A tryptophan in a loop, just ahead of a helix that presents a glutamate and a leucine side by side, marks the site on this sulfurtransferase where a nanobody is modelled to sit. Every structure and binding outcome here is predicted by computation, and none has been measured.

Target sequence: MNNLNADFHVARDTEGYLIDPTDWNELVAAQLAAEEGIELSEVYWPLLRFMRDAWTTNHIAPDVRHVLDFLVSEQGFDKKTAKQQLYKLFPYGYVKQACKIAGMQRPRVWSTG

Starting nanobody: QLQLVESGGGLVQAGGSMRLSCAASGTFDIVLYGWHRQAPGKQRELVARIDDYSTKYDDSVKGRFTISRDNTKNTVYLQMNSLKVEDTAVYYCAAVVRLSRGGSTFKSYWGQGTQVTVSS

Backbone model:
């Protein structure tokens, strides 16, 4: 437990997505974010937990519109700028960054996800 | 700063059962608990871990050991059934704490360890 990397060697695909989403926890999330050049601050964690709760219930990544609704209703995001604010948190996109950091599997050949 | 106190270790016959407990003191944002063990002459290895999202086990203990926790008591447990001589080791409780408010800075804390000896 003294070495974060030693405790969380989880299987990843060639694009860096988790192979098994049940390997995810907040330490894994921090490692995935760091690989994307993102330091997870206070605003990220409620969003990531919402996505994980949705995945646990439905076994698919939540639609970005559901994430935006959560951010507006529960996290005080402004409805007019919520999408812009989300892209500030994840500059390279919801699927490539938010879903990856939340421990979702890689979308199979541009499938919905 | 965080103190972890293990209890429940001792001597048990092969095939028997034992329950380890680990109480965390203080008001900390603990995001993960783990049980590790170290047999004589071996490296310390992860036995089981638990967080808000899942539990995971080393293959050698799957189906025999169960990790659980009580967040209201800041306590983690390891129920060990069908014990084997090769389970003999010092068992360490570990906890990972989030240090930064809402951030991604984490620190691991360890207990002093409790001896489990399985006799044939």
């Amino acid at each position: 437990m003294n070495n974060l990397n030693a405790d969380f060697h989880v299987a990843r695909d060639t694009e860096g997505y988790l192979i098994d989403p049940t390997d995810w926890n907040e330490l894994v999330a921090a490692q995935l974010a760091a690989e994307e050049g993102i330091e997870l601050s206070e605003v990220y964690w409620p969003l990531l937990r919402f996505m994980r709760d949705a995945w646990t219930t439905n076994h698919i990544a939540p639609d970005v519109r559901h994430v935006l609704d959560f951010l507006v209703s529960e996290q005080g995001f402004d409805k007019k700028t919520a999408k812009q604010q989300l892209y500030k948190l994840f500059p390279y996109g919801y699927v490539k960054q938010a879903c990856k950091i939340a421990g979702m599997q890689r979308p199979r050949v541009w499938s919905t996800g | 700063q965080l103190q972890l106190v293990e209890s429940g270790g001792g001597l048990v016959q092969a095939g028997g059962s034992m329950r380890l407990s680990c109480a965390a003191s203080g008001t900390f944002d603990i995001v993960l608990y783990g049980w590790h063990r170290q047999a004589p002459g071996k490296q310390r290895e992860l036995v089981a871990r638990i967080d808000d999202y899942s539990t995971k086990y080393d293959d050698s203990v799957k189906g025999r050991f169960t990790i659980s926790r009580d967040n209201t008591k800041n306590t983690v447990y390891l129920q060990m059934n069908s014990l084997k001589v090769e389970d003999t080791a010092v068992y360490y409780c570990a906890a990972v704490v989030r240090l930064s408010r809402g951030g991604s800075t984490f620190k691991s804390y360890w207990g002093q360890g409790t001896q489990v000896t399985v006799s044939s």

Residues are numbered sequentially along each chain, without an antibody numbering scheme. At the start, the nanobody's CDR2 loop meets that tryptophan, target W24, and its neighbours, while CDR3 reaches target E26, L27, W45 and the N-terminus. Each candidate is built on and compared with the template, the best design so far.

## Candidate 1: all three CDRs

L32V+Y53R+R98Q ranks far lower than the starting template, and no reliable complex emerges. In the template, binder Y53 lies against target W24, E26 and R52, binder R98 forms a salt bridge with target E26, and binder L32 only grazes the surface. Losing either the ring or the charge pair could be costly, but the combination cannot separate them.

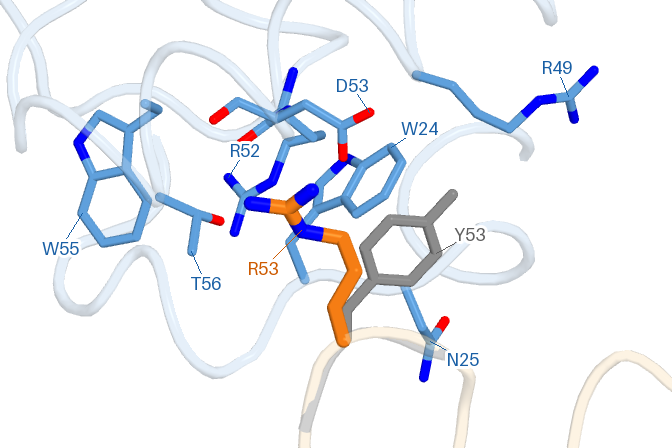
Y53R is shown near target W24, R49 and R52, with the old side chain gray, the new one orange and target residues blue. The close-ups each come from a single predicted structure, whose polar contacts are dashed; some don't hold up in repeat predictions, and the text doesn't count them.

## Candidate 2: threonine at 53

Y53T alone is predicted to diminish binding sharply, again leaving no dependable placement. Threonine keeps a hydroxyl, but it is probably too short to reach target E26, the tyrosine's hydrogen-bond partner, or to cover target W24 and R52.

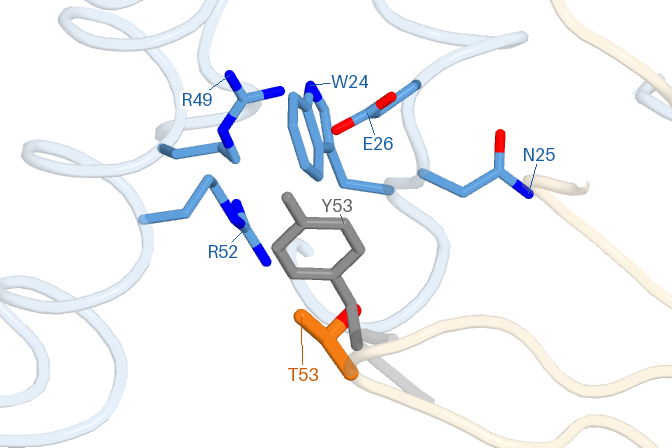
Y53T is shown with target W24, E26 and R52.

## Candidate 3: phenylalanine at 53

With Y53F, computed binding is essentially unchanged, and the template keeps its tyrosine. Phenylalanine gives up the hydrogen bond to target E26 but still rests against target W24 and R52, now joined by target R49. Set beside threonine, this suggests that the ring matters much more than the hydroxyl.

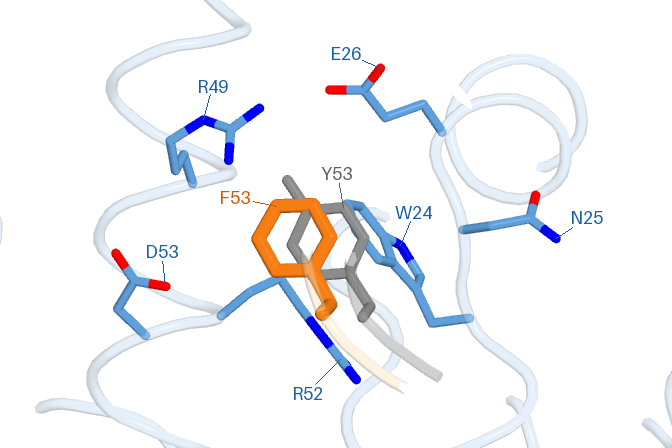
Y53F appears among target W24, E26, R49 and R52.

## Candidate 4: late in CDR3

S108D ranks higher and is carried forward in the new template. The serine hydrogen-bonds to the backbone of target M1. The aspartate bonds to the backbone of target L4 instead and nestles against N3 and L4. A carboxylate is a good acceptor for backbone amides, and it may secure the target's N-terminal stretch better by holding it farther from the tip.

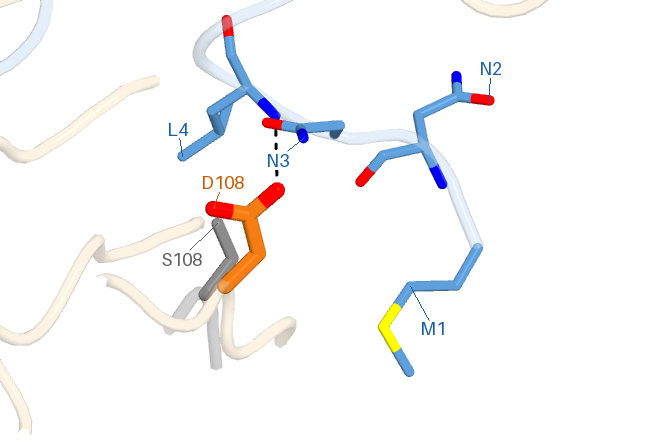
S108D is shown beside target M1 through L4.

## Candidate 5: an amide in CDR1

Computed binding goes down with D29N. Neither side chain holds a lasting contact with the target. Elsewhere, binder Y53 lets go of target E26, while binder V31 and F106 move against it. These mixed changes give no clear explanation for the decline.

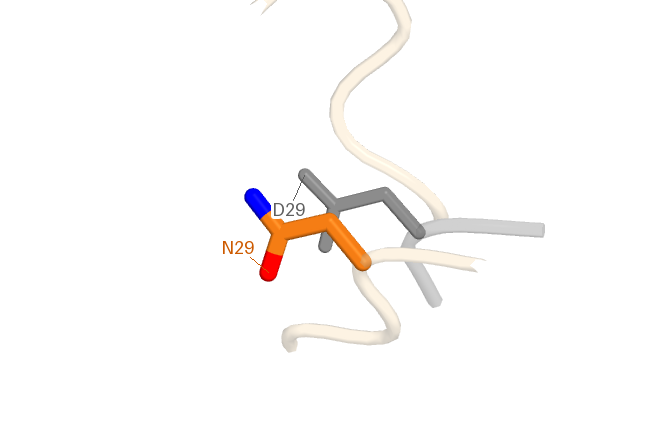
D29N is shown with no target residue close enough to draw.

## Candidate 6: glycine in CDR3

S100G ranks about level with the template and is not kept. Position 100 has no consistent target partner before or after. Binder S104 gains a backbone hydrogen bond with target L40, while framework H36 and L46 lose contacts near the target's N-terminus, so the changes may cancel.

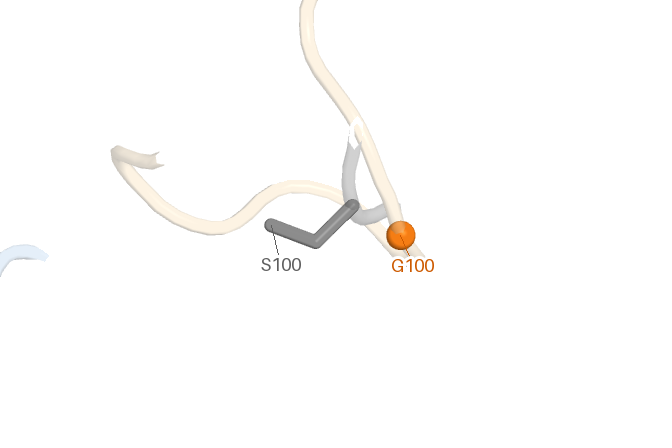
S100G appears without any target residue in drawing range.

## Candidate 7: a charge reversal

K107E leaves computed binding about where it is, so the template stands. Neither lysine nor glutamate engages the target steadily from this CDR3 position, which probably explains why even reversing the charge matters so little.

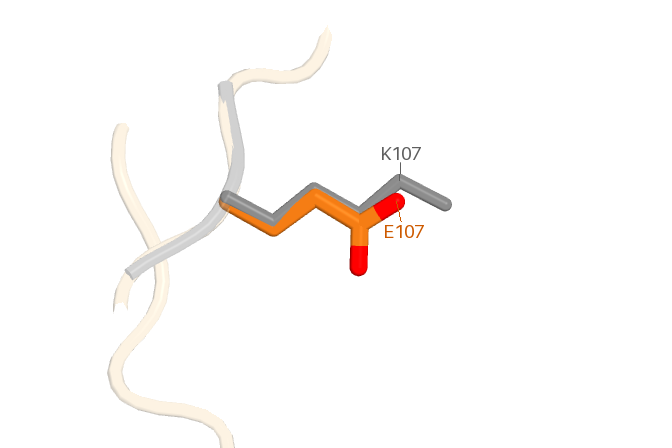
K107E is shown with no target residue near enough to include.

## Candidate 8: an amide in CDR2

D51N is predicted to diminish binding. The aspartate touches and hydrogen-bonds to target N25, whereas the asparagine bonds to the backbone of target W24. Nearby, binder Y53 loses target E26 and binder K56 loses its packing with target T22. In this setting, the new bond apparently does not repay the rearrangement.

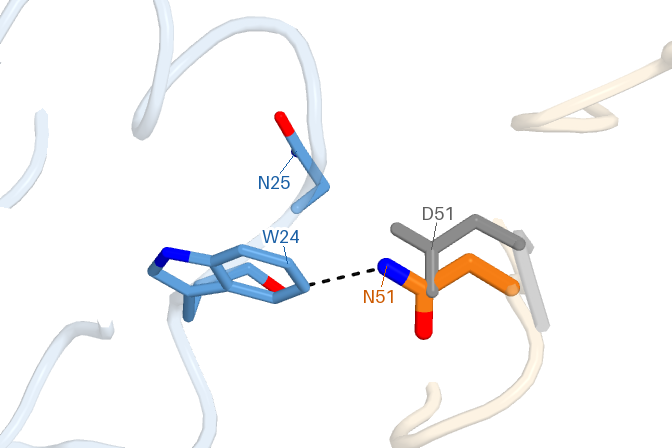
D51N is shown next to target W24 and N25.

## Candidate 9: two amides and a glycine

D29N+D51N+S54G is predicted to boost binding, and all three edits enter the template. The nanobody shifts on the target. Binder N29, previously an unengaged aspartate, hydrogen-bonds to target E26, and binder N51 trades target N25 for the W24 backbone. Glycine 54 gives up the serine's bond to the backbone of target T22. Binder R49 gains a salt bridge with target D23 and binder V31 settles against target N25 and E26, though binder H36 and Y53 lose hydrogen bonds.

Both amide edits rank lower alone on the same template. Glycine may free CDR2 to adopt a position in which they become useful, but S54G is never tried alone, so the gain belongs to the combination.

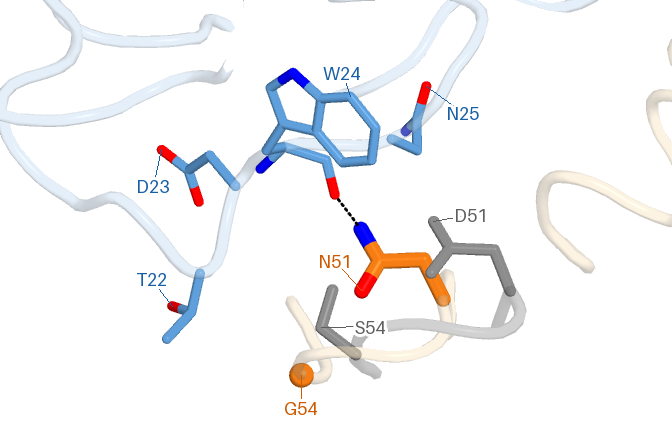
D51N and S54G are shown along target T22 through N25.

## Candidate 10: two hydroxyls and a charge

T55S+S104T+K107E ranks lower. Binder positions 55 and 107 have little or no target contact either way. Binder S104 lies against target L40, pairing backbone to backbone. Threonine still bonds to that backbone and also engages target W45, but binder G103 loses its own bond to W45. The branched side chain may disturb this stretch of CDR3, although its effect is not isolated.

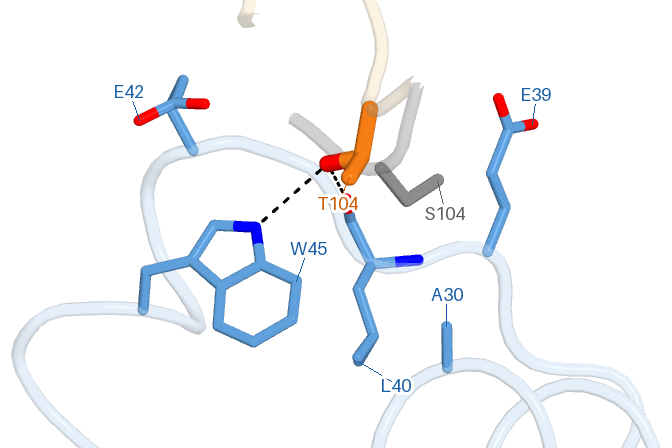
S104T appears with target L40, E42 and W45.

## Candidate 11: positions 29, 51 and 98

Computed binding goes down steeply with N29D+N51F+R98L, and the nanobody cannot be placed with confidence. In the template, binder N29 and R98 both engage target E26, and binder N51 bonds to the backbone of target W24. The edits put a negative charge near that glutamate, remove its positive partner and replace a small amide with a bulky ring. Any of these could contribute.

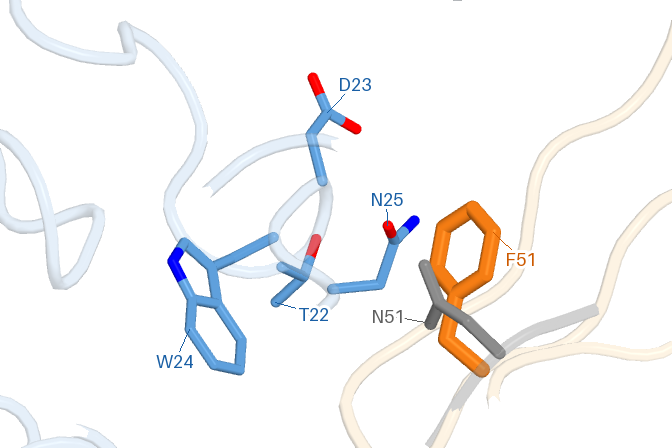
N51F is shown beside target T22, D23, W24 and N25.

## Candidate 12: tyrosine at 56

K56Y ranks far lower and yields no trustworthy pose. The CDR2 lysine does double duty, leaning on target F8 and forming a salt bridge with target D23. Tyrosine could in principle pack against a phenylalanine, but it has no positive charge for the aspartate, and its bulk may not fit.

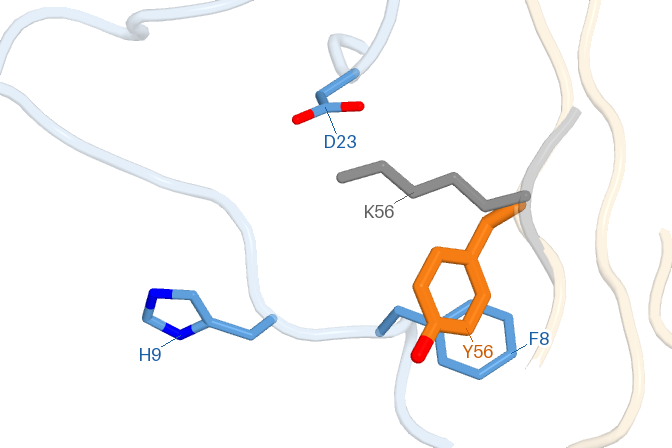
K56Y is shown with target F8, H9 and D23.

## Candidate 13: alanine at 96

V96A is predicted to diminish binding greatly. This CDR3 valine packs against target L4, whereas alanine only brushes target L4 and L27. New contacts form elsewhere, but binder N29 loses its bond to target E26 and binder R49 its salt bridge with target D23. A small hydrophobic contact thus appears to help position much of the interface.

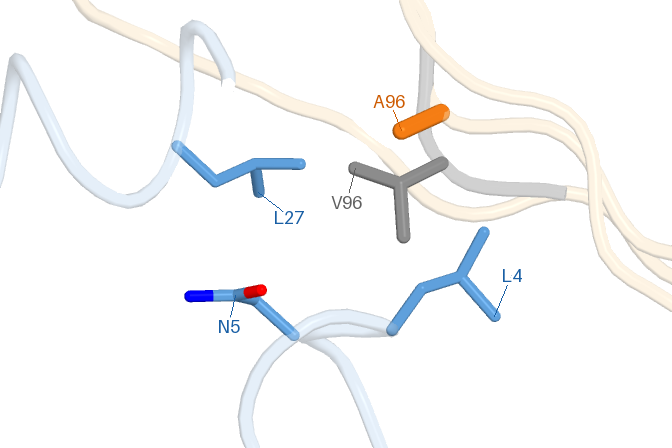
V96A appears near target L4, N5 and L27.

## Candidate 14: three CDR3 edits

With A95D+R98E+F106Y, computed binding goes far down and no convincing complex forms. Binder A95 only skims target N5, but binder R98 pairs with target E26, which a glutamate would be expected to repel. Binder F106 sits among target L4, E26, L27, A30 and W45, a largely nonpolar setting that may not accommodate a hydroxyl. The share of each edit is unknown.

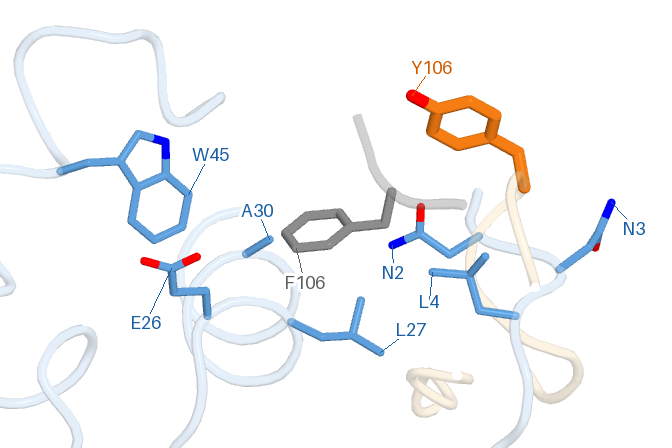
F106Y is shown among target L4, E26, L27, A30 and W45.

## Candidate 15: a tyrosine and two leucines

K56Y+D58L+S104L ranks much lower, with no reliable binding geometry. Binder K56 and D58 both touch target F8 in the template, and binder S104 pairs with target L40. Because K56Y alone causes a large predicted loss, this candidate says little about either leucine.

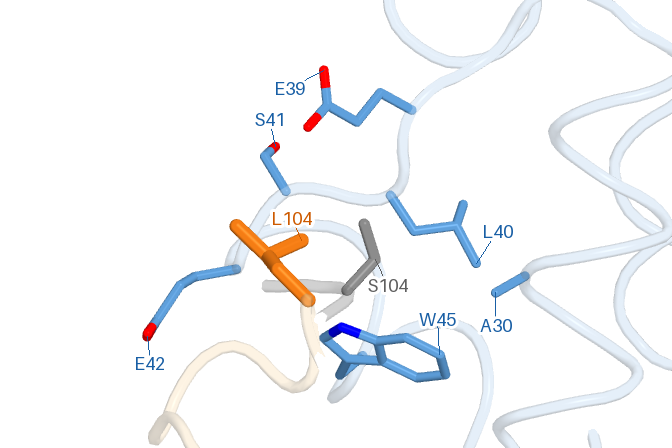
S104L is shown near target E39, L40, E42 and W45.

## Candidate 16: positions 57, 106 and 107

Y57K+F106I+K107M is predicted to diminish binding severely, leaving the pose uncertain. Binder Y57 and K107 make only glancing contact with target F8 and L4, respectively. F106I is the natural suspect, since isoleucine offers less surface than a ring for spanning target L4, L27 and W45, but it is not tested separately.

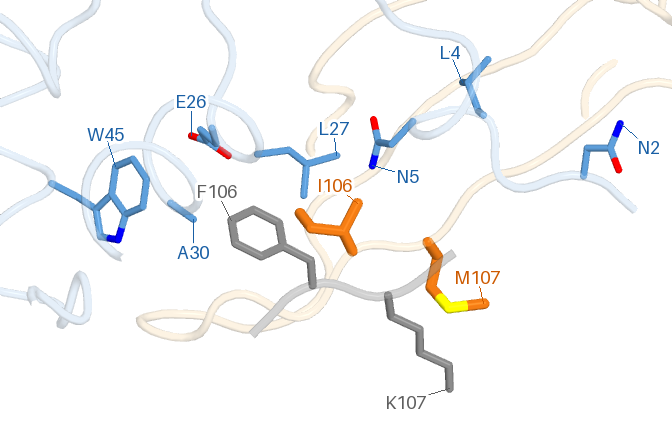
F106I and K107M appear with target L4, L27, A30 and W45.

## Candidate 17: a ring in CDR1

Computed binding goes down with L32Y. Leucine lightly touches target N5, D7 and N25, and tyrosine packs more fully against N25. However, the links from binder N29 to target E26 and from binder R49 to target D23 disappear. The larger side chain may gain local contact by nudging those polar pairs apart.

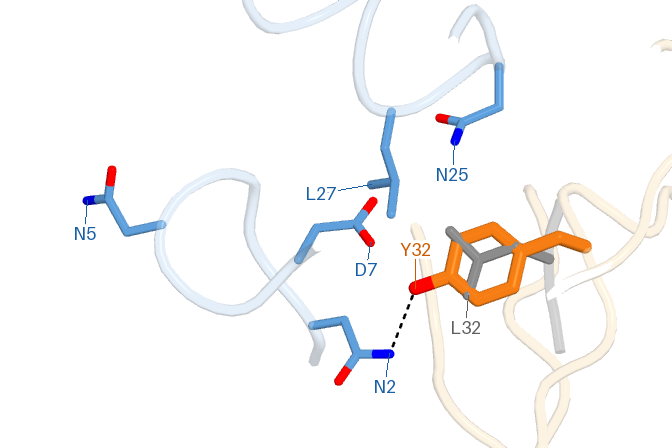
L32Y is shown beside target N5, D7, N25 and L27.

## Candidate 18: asparagine at 53

Y53N ranks far lower. Asparagine keeps contact with target T22 and bonds to the W24 backbone, but the ring's packing against target W24 and R52 is gone, and binder N51 loses its own bond to that backbone. Together with the threonine and phenylalanine results, this points to a need for a broad aromatic face.

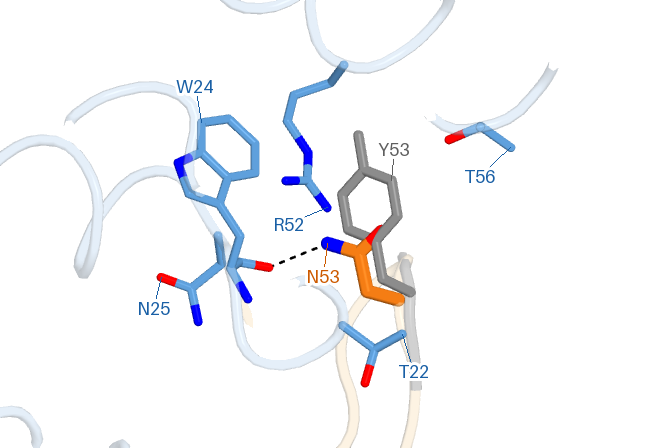
Y53N is shown with target T22, W24 and R52.

## Candidate 19: phenylalanine at 100

S100F is predicted to diminish binding, and the template stays. Serine just reaches target E42, while phenylalanine finds no stable partner. Other binder residues gain contact with target L4, and binder D58 loses target F8. A nonpolar ring may be poorly suited to this acidic edge, though the contacts leave the cause open.

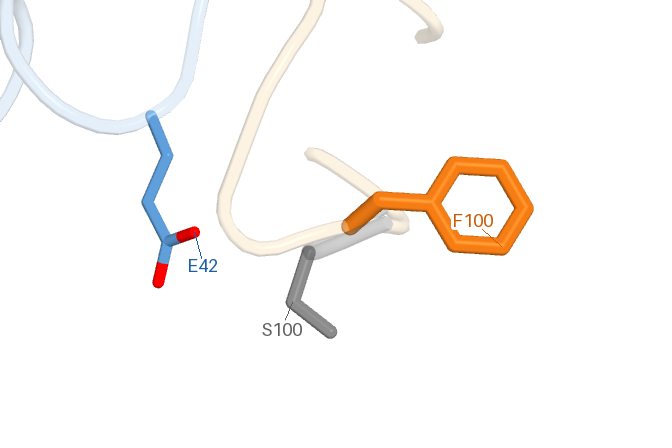
S100F is shown near target E42.

## The design and its target

The best design overall is candidate 9, which carries D29N+D51N+S54G+S108D. It ranks far higher than the starting nanobody, and its interface is predicted with moderate confidence.

Final nanobody: QLQLVESGGGLVQAGGSMRLSCAASGTFNIVLYGWHRQAPGKQRELVARINDYGTKYDDSVKGRFTISRDNTKNTVYLQMNSLKVEDTAVYYCAAVVRLSRGGSTFKDYWGQGTQVTVSS

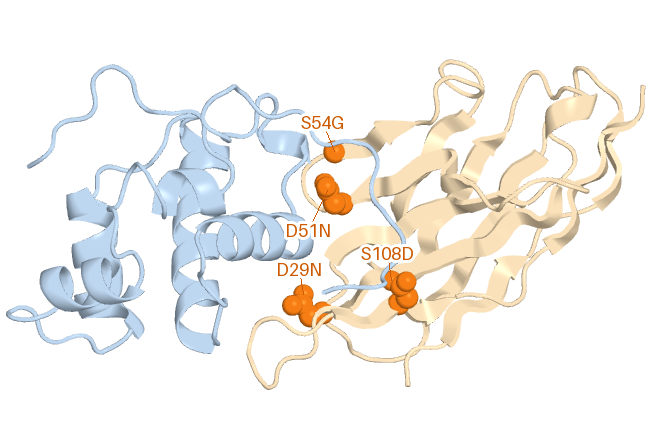
The whole final complex is shown with the target pale blue, the binder pale orange and the side chains that differ from the start as orange spheres.

The predictions favor an aromatic ring at binder position 53 against target W24 and R52, a lysine at 56 serving target F8 and D23, and a valine-sized hydrophobic group at 96 against target L4. Single edits support each of these. They also appear to favor arginine at 98 opposite target E26, phenylalanine at 106 among target L4, L27 and W45, and a small serine at 104 beside target L40, though that evidence comes only from combined edits.

Computed binding benefits from aspartate at binder position 108 near the target's N-terminus, and from asparagines at 29 and 51 taken together with glycine at 54. The changes to avoid are shrinking the side chains at 53 or 96, removing the positive charges that face target D23 and E26, and adding bulky rings at the lightly engaged binder positions 32 and 100.